# Reading an Antibody Interface: Edits Against an AlpA-Family Regulator

The target is a transcriptional regulator of the AlpA family, a group of small DNA-binding proteins. The binder is an antibody Fv, a VH and a VL domain, with residues numbered sequentially along each chain.

Target sequence: MPRHLYGAGEIAARLGVSRQRARQIIDRPDFPEPYDRLGMGAVWLKRDVESWIAEHRPHLGEPDEE

Starting design: VH: EVQLVESGGGLVQPGGSLRLSCAASGYTYSSSFSHWVRQAPGKGLEWIGGISEYKGITIFSPKFKGRFTISADTSKNTAYLQMNSLRAEDTAVYYCARSRTFIYLTYWGQGTLVTVSS VL: DIQMTQSPSSLSASVGDRVTITCRASSSVGSYSLHWYQQKPGKAPKLLIYSTSSLESGVPSRFSGSRSGTDFTLTISSLQPEDFATYYCQQYDSSSLPLTFGQGTKVEIK

Modelled complex:
């Protein structure tokens, strides 16, 4: 996965939750829209997901840098 | 270049209805939130609501729920604001906006004026 | 509703001046919950700063955003002729709808 994109699995890992719980979070009305859809599923911009995390889960801090 | 063009504004009597359209071009993302924001003459900005194309869910400001409906037609790359039971205080420039995130509004149209006069 | 109060409501400044605009929420919002827009007369708002301090693509580096305590600040380090406009802050808090904007700060040429 490119370093600027998250898939559902990367979102689950970033949030520290199960895949089922990550799906529930992704389905929330205010969770970001995907950047694109691939055959393997939707992908999000890291920027968009991290903005959502900063608003909803500030205790998680910033992601690891590259 | 992303462009959003609102249309459907005009003069309408109190109690009337009006449907605004927001046509997008140059948008490269597969889906977006489509938002409506209004600005009364000489006043600030007021968020009305938004619709998620990915989830098919509308989120409204509590003030407007019931009188206004937001919809989207992804095949036409167009969002709509249906306004019913219009009042003089609904007179404003109505902007559409698109963003991948609900949290802030990235792309804006130039607005369409709605005038409600008695 | 969370109300956003901007200070000042208007200001006059000269090209080259450092300009500071403050936005305060009526109740606590997250450290990254504040965004800034520029609106020129007859035009739509344009996103400048998102998530308190992140610069939107294409926005000049003379614009910056920060937070101190309960106050969020937009700074223009050296005002340019194209910066004369009205500036709005905007908050979103997932626990409190609606999204709300500050009342605006008009920056005028002196």
């Amino acid at each position: 996965m490119p370093r600027h994109l998250y898939g559902a699995g990367e979102i689950a890992a970033r949030l520290g939750v199960s895949r089922q719980r990550a799906r529930q979070i992704i389905d929330r009305p205010d969770f970001p829209e995907p950047y694109d859809r691939l055959g393997m599923g939707a992908v999000w911009l890291k920027r968009d997901v991290e903005s959502w995390i900063a608003e909803h889960r500030p205790h998680l801090g910033e992601p690891d840098e590259e | 270049e992303v462009q959003l063009v609102e249309s459907g504004g005009g003069l309408v009597q109190p109690g009337g209805s009006l449907r605004l359209s927001c046509a997008a071009s140059g948008y490269t993302y597969s889906s977006s939130f489509s938002h409506w924001v209004r600005q009364a003459p000489g006043k600030g900005l007021e968020w009305i609501g938004g619709i998620s194309e990915y989830k098919g869910i509308t989120i409204f400001s509590p003030k407007f729920k019931g009188r206004f409906t937001i919809s989207a037609d992804t095949s036409k790359n167009t969002a709509y604001l249906q306004m019913n039971s219009l009042r003089a205080e609904d007179t404003a420039v109505y902007y559409c906006a698109r963003s991948r995130t609900f949290i802030y509004l990235t792309y804006w149209g130039q607005g369409t004026l709605v005038t409600v006069s008695s | 509703d969370i109300q956003m109060t901007q200070s000042p409501s208007s200001l006059s400044a000269s090209v080259g001046d450092r300009v500071t605009i403050t936005c305060r929420a009526s109740s606590s919002v997250g450290s990254y919950s504040l965004h800034w827009y520029q609106q020129k007369p007859g035009k739509a708002p344009k996103l400048l700063i998102y998530s308190t301090s992140s610069l939107e693509s294409g926005v000049p580096s003379r614009f910056s955003g920060s937070r101190s305590g309960t106050d969020f600040t937009l700074t223009i380090s050296s005002l340019q002729p194209e910066d004369f406009a009205t500036y709005y802050c905007q908050q979103y808090d997932s626990s409190s709808l609606p999204l709300t904007f500050g009342q605006g700060t008009k920056v005028e040429i002196k």

Every structure and every binding outcome below comes from computation; nobody has measured any of them.

In the starting model, VH covers the target's E33 region. VH F33 (CDR-H1) packs across target P29 to E33, VH K55 (CDR-H2) forms a salt bridge with target E33, and VH R100 (CDR-H3) forms one with target D48. VH I103 (CDR-H3) lies against target S51 and W52. VL covers the neighboring helix: VL Y32 (CDR-L1) touches target A54, VL E56 (CDR-L2) pairs with target R47, and VL S94 (CDR-L3) meets target H56.

Each step edits the best design so far. For each one, try to guess the outcome from the edit alone before reading on.

## 1. VH S31->W + R100->Y

These edits fall in CDR-H1 and CDR-H3. Bottom line on S31->W + R100->Y: predicted binding is about unchanged, so the starting design remains the best design so far. S31 hardly meets the target, whereas W31 packs on target E33, P34, D36 and R37. R100 had a salt bridge with target D48 and packing on Y35 and L45; Y100 keeps only the backbone-to-backbone H-bond with target E33. A plausible reading is that the new aromatic surface offsets the lost charge pairing.

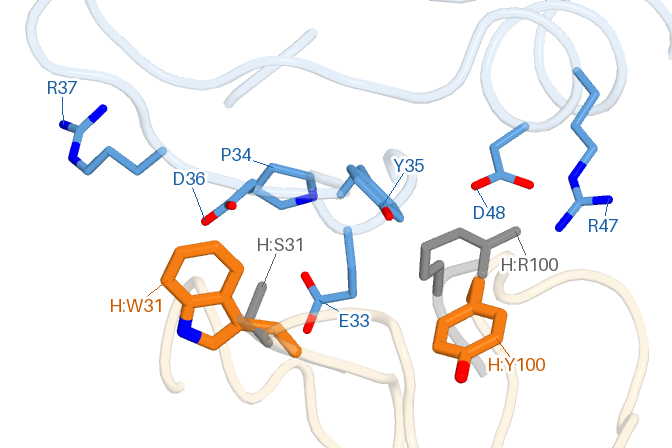
VH S31->W and R100->Y, with the old side chains gray, the new ones orange and target residues including E33, P34, R37 and D48 blue. Only one of the repeated predictions is pictured each time, with dashes for its possible hydrogen bonds; some don't hold up in repeat predictions, and the text doesn't count them.

## 2. VH S31->N + F33->A, VL S33->L + L97->M

Two edits are in CDR-H1, one in CDR-L1 and one in CDR-L3. Scored together, the verdict is strongly beneficial, as a prediction; all four carry forward. On paper this looks like a loss: F33 packed on five target residues and A33 touches only E33, while VL L33 gives up the H-bond S33 made to target E55. VL position 97 has no steady contact before or after. But the pose shifts, and VH Y29 gains an H-bond to target D48 while VH S30 gains H-bonds to Y35 and D36. Perhaps the smaller alanine lets CDR-H1 settle closer, though the edits cannot be separated.

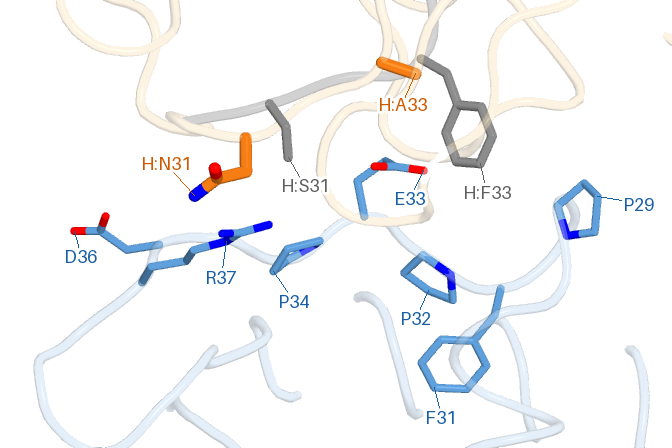
VH S31->N and F33->A beside target P29, F31, P32, E33, P34, D36 and R37.

## 3. VH R100->Y, VL Y32->L + P98->V

The VH edit is in CDR-H3; the VL edits are in CDR-L1 and CDR-L3. Together they are expected to raise affinity for the target, by a plain margin, and all three carry forward. In the shifted pose R100 had only its backbone H-bond with target E33. Y100 keeps that and also packs on P32 and D48. VL L32 packs on target E55 and H56, where Y32 reached only H56. VL position 98 has no steady contact either way. The likely gain is extra packing at positions 100 and 32, with no way to say which matters more.

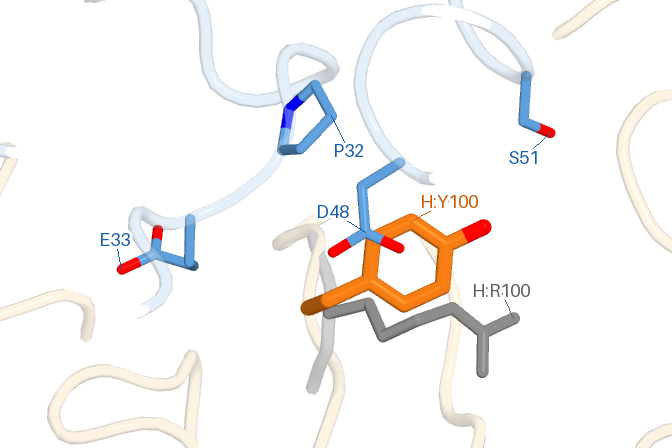
VH R100->Y beside target P32, E33, D48 and S51.

## 4. VH Y29->S + S32->L + I103->V

Two edits are in CDR-H1 and one is in CDR-H3. Evaluated for its effect on binding, the set gets a clearly unfavorable predicted call, with a large drop; the best design so far stands. Y29 packed on target Y35, L45 and D48 and H-bonded to D48, but S29 scarcely reaches the target. V103 loses the packing I103 had on P29 and D30, and L32 finds no steady contact. The pose moves and the S30 H-bonds to Y35 and D36 disappear. Serine has no aromatic ring to fill Y29's place, which probably contributes.

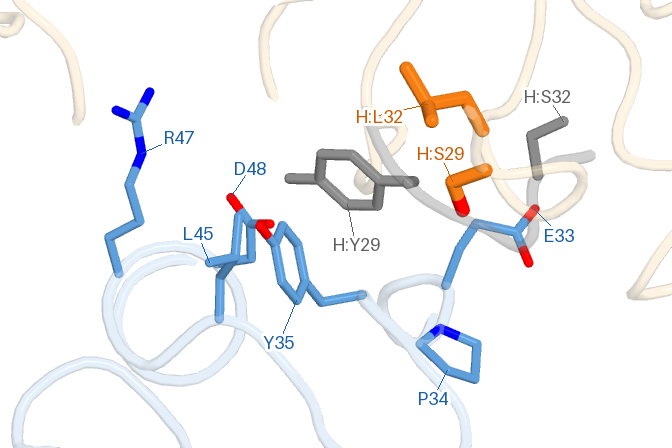
VH Y29->S and S32->L beside target E33, P34, Y35, L45, R47 and D48.

## 5. VH S52->Y + E53->G + Y100->K

The first two edits are in CDR-H2, the third in CDR-H3. The likely effect is that binding gets much weaker, according to the prediction, and none is kept. S52 H-bonds to target E33, E53 has no steady contact, and Y100 packs on P32 and D48. The model cannot place this variant reliably, so its new contacts are unknown. One possible reason is size: tyrosine is far bulkier than the serine it replaces at position 52.

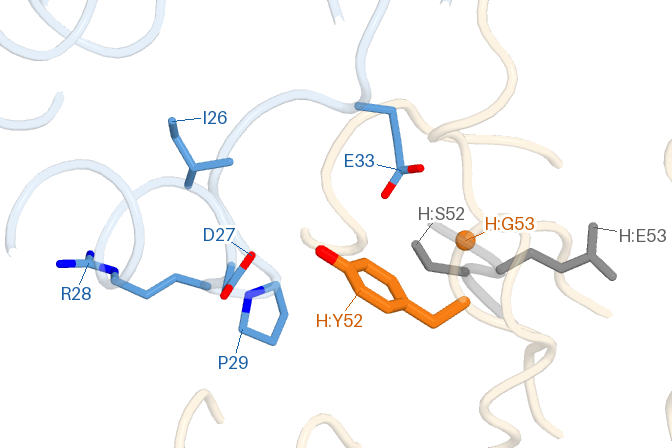
VH S52->Y and E53->G, laid onto the earlier design's pose, beside target I26, D27, R28, P29 and E33.

## 6. VH S52->R + Y54->R, VL S51->G

Two edits are in CDR-H2 and one is in CDR-L2. Bottom line: much poorer predicted binding, and the best design so far is unchanged. Before the edits, S52 H-bonds to target E33, and Y54 H-bonds to R23 and packs on P34, R37, A42 and W44. VL S51 H-bonds to target E55, a bond that glycine, having no side chain, cannot replace. The variant has no dependable placement. Arginine at 54 would put positive charge near target R23 and R37, a likely source of repulsion.

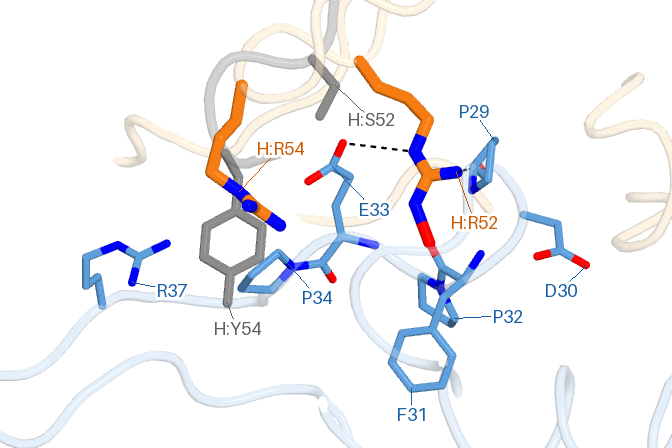
VH S52->R and Y54->R beside target P29, D30, F31, P32, E33, P34 and R37.

## 7. VH N31->S + I57->T + Y100->H, VL L32->Y

The edits span all three VH loops and CDR-L1. Scored as a set, the verdict is detrimental by a wide predicted margin, and nothing carries forward. Yet many contacts survive. S31 H-bonds to target E33 in place of N31's H-bond to R37, T57 still packs on P29, and H100 keeps the backbone H-bond with E33 and adds one to D48. VL Y32 moves from E55 and H56 to P58. Elsewhere, VH T101 loses its H-bonds to the backbone of P29 and D30. These contacts do not readily explain so large a drop.

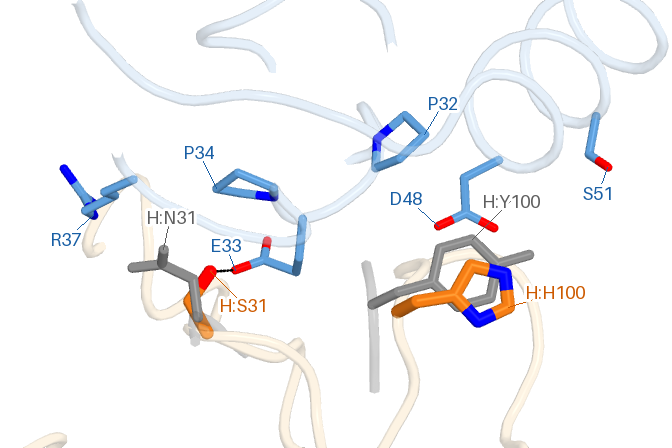
VH N31->S and Y100->H beside target P32, E33, P34, R37, D48 and S51.

## 8. VH T101->N + F102->P + I103->P, VL S95->D

Three neighboring CDR-H3 residues change, along with one in CDR-L3. The set is expected to lower affinity for the target sharply, so the best design so far stays. T101 H-bonds to the backbone of target P29 and D30, F102 shares a backbone-to-backbone H-bond with P29 and packs on it, and I103 packs on P29 and D30. VL S95 has no steady contact. The variant's placement is uncertain. Two consecutive prolines are rigid, and may prevent the loop from keeping its shape.

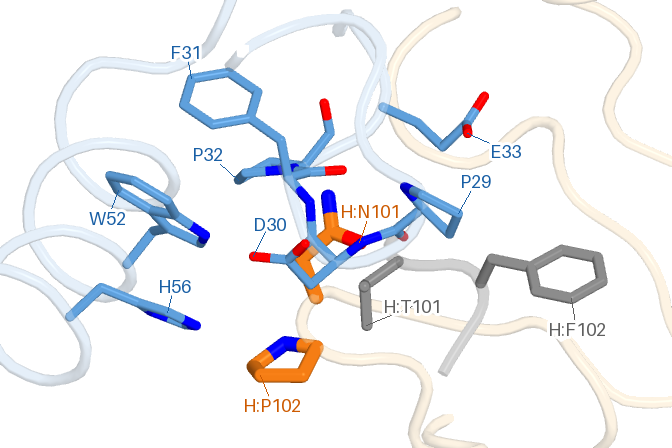
VH T101->N and F102->P, laid onto the earlier design's pose, beside target P29, D30, F31, P32, E33, W52 and H56.

## 9. VH Y29->D + Y100->F + T101->I

One edit is in CDR-H1 and two are in CDR-H3. On its effect on binding, the predicted call is strongly unfavorable; none is adopted. D29 exchanges Y29's packing and H-bond for a position close to target D36, which has the same charge. F100 keeps the backbone H-bond with E33 but not the packing on P32 and D48. I101 packs on D30 and P32 but loses T101's H-bonds. The S30 H-bonds vanish as well. Repulsion between the two aspartates is a reasonable partial explanation.

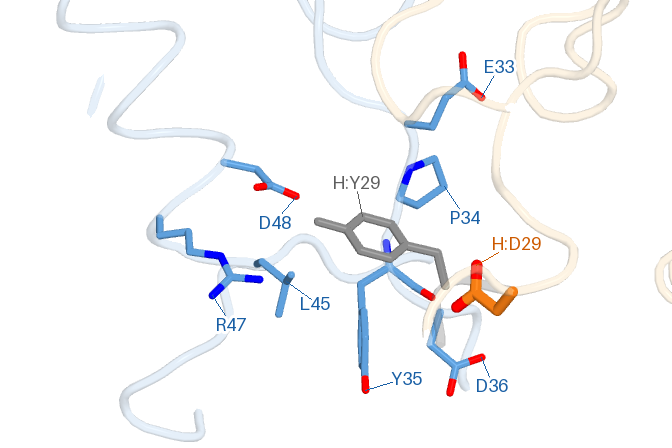
VH Y29->D beside target E33, P34, Y35, D36, L45, R47 and D48.

## 10. VH Y29->H + N31->Y + S32->R + I103->G

Three edits are in CDR-H1 and one is in CDR-H3. The likely effect is much weaker binding, again a prediction, and the best design so far holds. Y29 contacts target Y35, L45 and D48; N31 packs on P34 and H-bonds to R37; S32 hardly touches E33; I103 packs on P29 and D30. No trustworthy pose shows what replaces these. Glycine does remove the whole nonpolar side chain at 103, which may be part of the cost.

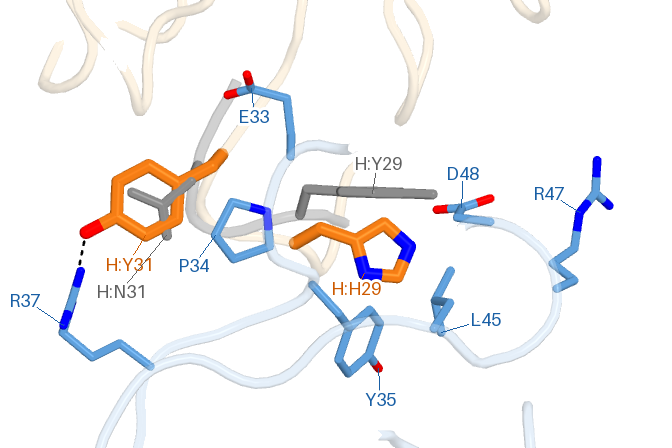
VH Y29->H and N31->Y beside target E33, P34, Y35, R37, L45, R47 and D48.

## 11. VH Y54->D + S99->K

The edits are in CDR-H2 and at the start of CDR-H3. Bottom line: far poorer binding is predicted, and neither edit is kept. D54 does gain a salt bridge with target R37, but it also sits near E33, which is negative too, and it loses Y54's packing on A42 and W44. K99 has no steady contact. The pose shifts and the S30 H-bonds are lost. The new charge pair probably does not repay the lost aromatic packing.

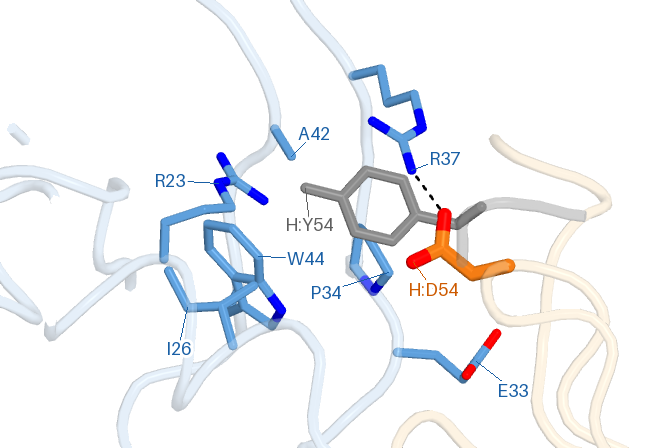
VH Y54->D beside target R23, I26, E33, P34, R37, A42 and W44.

## 12. VH N31->E + E53->Y + S99->N, VL S51->H

The edits touch every VH loop and CDR-L2. Scored together, they draw a heavily detrimental predicted verdict, and the best design so far remains. N31 packs on target P34 and H-bonds to R37, and VL S51 H-bonds to E55. E53 and S99 contribute little or nothing. Glutamate at 31 might have been expected to pair with R37, but the model gives no reliable placement, so the contacts leave the result unexplained.

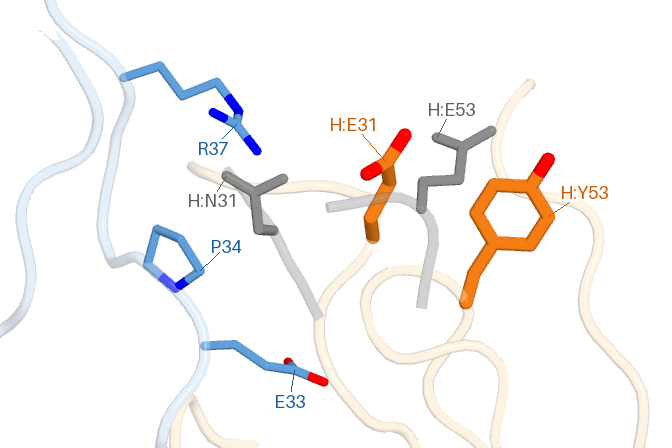
VH N31->E and E53->Y beside target E33, P34 and R37.

## 13. VH N31->H + K55->I + F102->T

There is one edit in each VH loop. The set is expected to lower affinity by a large amount, so nothing carries forward. K55 packs on target D27 and R28, H-bonds to the backbone of R28 and F31, and forms a salt bridge with E33. N31 and F102 also hold contacts, to P34 and R37 and to P29. The new pose is unreliable, but isoleucine has no charge and cannot form K55's salt bridge, a likely part of the loss.

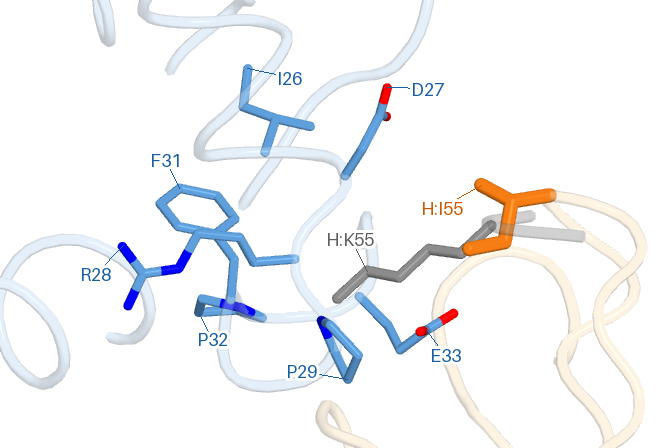
VH K55->I, laid onto the earlier design's pose, beside target I26, D27, R28, P29, F31, P32 and E33.

## 14. VH S30->L + S52->L

These edits are in CDR-H1 and CDR-H2. Evaluated for binding, the pair gets a strongly unfavorable predicted call, and the best design so far is kept. S30 H-bonds to target Y35 and D36, while L30 only packs on D36 and R37. S52 H-bonds to E33, while L52 packs on P29. Y29 also loses its contacts with Y35 and L45 and its H-bond to D48 as the pose shifts. Leucine's side chain cannot H-bond, so both serines' polar contacts probably go unreplaced.

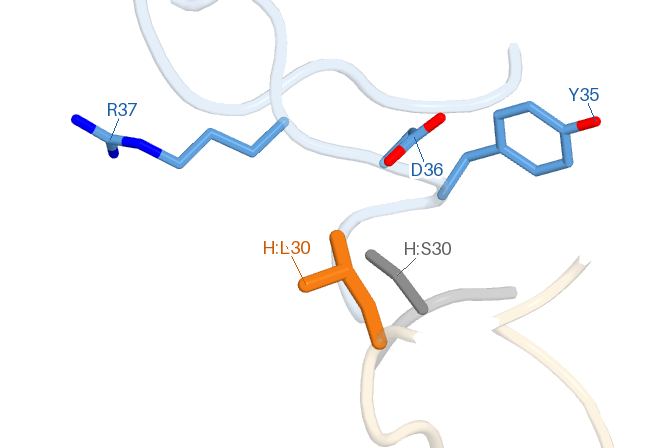
VH S30->L beside target Y35, D36 and R37.

## 15. VH T28->I, VL L34->A

The edits are in CDR-H1 and CDR-L1. The likely effect is plainly stronger binding, as predicted, and both carry forward. The direct contacts do not show why: T28 packed on target Y35 and I28 has no steady contact, while VL position 34 has none before or after. The pose shifts, however. Y29 leaves L45 and D48 and packs on P34, Y54 packs on E33, and K55 gains an H-bond to the backbone of I26. The benefit may be indirect.

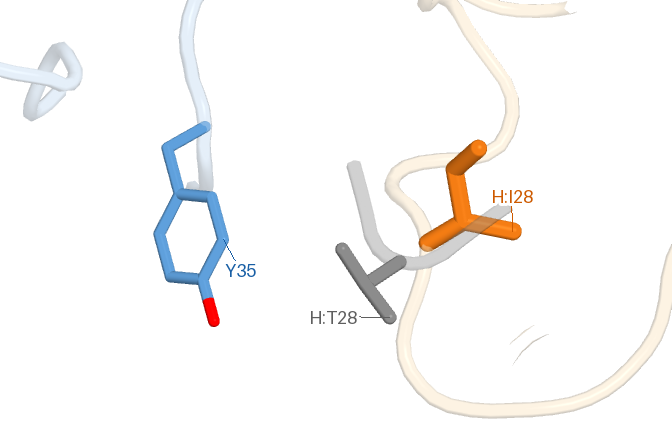
VH T28->I beside target Y35.

## 16. VH Y100->K, VL Y50->D + S51->Y + S94->K

One edit is in CDR-H3; the VL edits are at framework position 50, in CDR-L2 and in CDR-L3. Bottom line: plainly poorer predicted binding, and the best design so far stands. Y100 now packs on target E33, P34, Y35 and L45, but K100 keeps only the backbone H-bond with E33. VL D50 loses Y50's packing on R47, K94 loses S94's on H56, and Y51 gains packing on E55 and H56. Loss of the aromatic ring at 100 probably contributes.

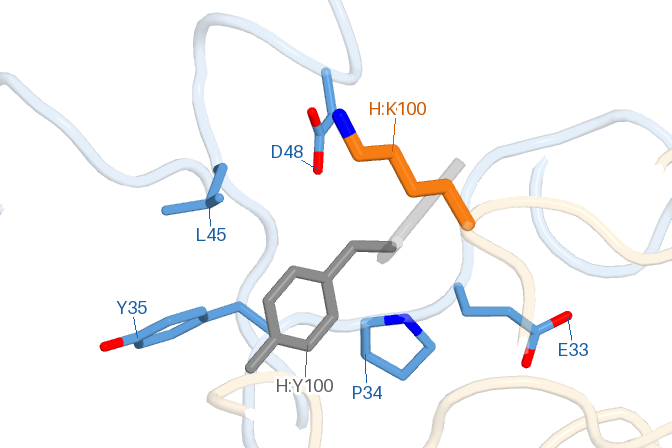
VH Y100->K beside target E33, P34, Y35, L45 and D48.

## 17. VH Y100->H + I103->E, VL L32->Y + L33->A

Two edits are in CDR-H3 and two in CDR-L1. Scored as a set, the predicted verdict is severely detrimental, and none is kept. I103 packs on target S51 and W52, VL L32 on P58, and VL L33 on S51 and A54. The variant's pose is not dependable. Glutamate puts a charge where a nonpolar side chain met W52, and alanine is smaller than leucine, so lost nonpolar packing is a likely factor.

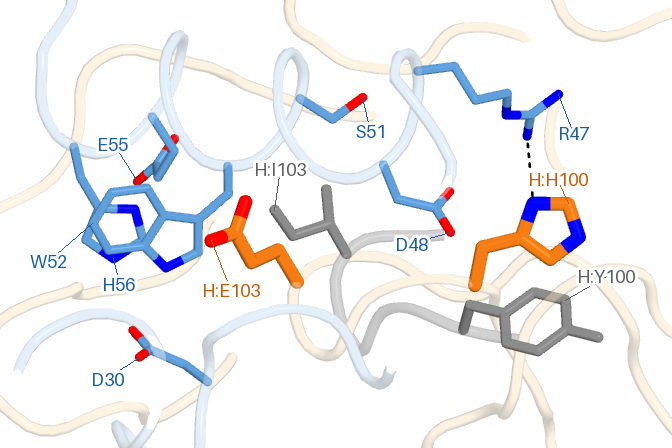
VH Y100->H and I103->E beside target D30, R47, D48, S51, W52, E55 and H56.

## The final design

The overall best is the design from step 15, predicted to bind far better than the start. It carries VH T28->I, S31->N, F33->A and R100->Y, and VL Y32->L, S33->L, L34->A, L97->M and P98->V. Its modelled interface earns moderate confidence.

Final design: VH: EVQLVESGGGLVQPGGSLRLSCAASGYIYSNSASHWVRQAPGKGLEWIGGISEYKGITIFSPKFKGRFTISADTSKNTAYLQMNSLRAEDTAVYYCARSYTFIYLTYWGQGTLVTVSS VL: DIQMTQSPSSLSASVGDRVTITCRASSSVGSLLAHWYQQKPGKAPKLLIYSTSSLESGVPSRFSGSRSGTDFTLTISSLQPEDFATYYCQQYDSSSMVLTFGQGTKVEIK

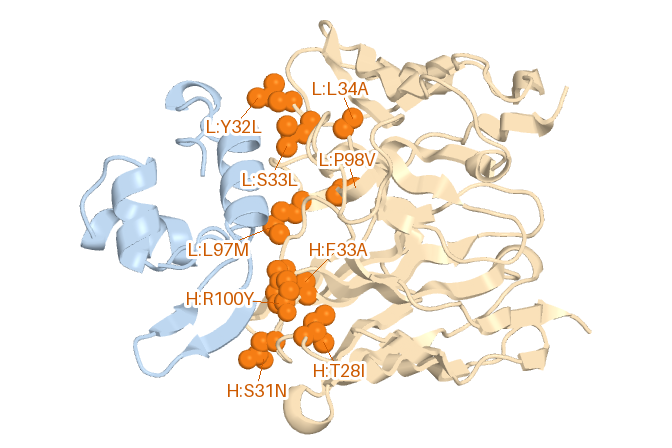
The whole final complex, with the target pale blue, the binder pale orange and the side chains that differ from the start shown as orange spheres.

## What this target wants from a binder

The predictions favor tyrosines around target E33 to Y35: VH Y29, Y54 and Y100. Every replacement tried at these positions, once the tyrosine was in the best design, came with a drop, though always alongside other edits. At VH 52 they favor a small polar serine facing E33; tyrosine, arginine and leucine all came with large losses. At VH 55 they favor lysine, which suits the acidic E33 and reaches backbone around it.

Against the helix at S51, W52 and A54, nonpolar side chains fit: VH I103 and VL L33, with VL L32 nearby on P58. VL E56 pairs with target R47 and was never tested.

Avoid adding acidic residues near target E33 and D36, arginine near R23 and R37, and prolines in the middle of CDR-H3. Contact counting alone is also risky: F33->A gave up packing within a strongly favored set, and T28->I improved the prediction without a visible direct contact. Since most edits came in groups, these are leanings to test one at a time, not rules.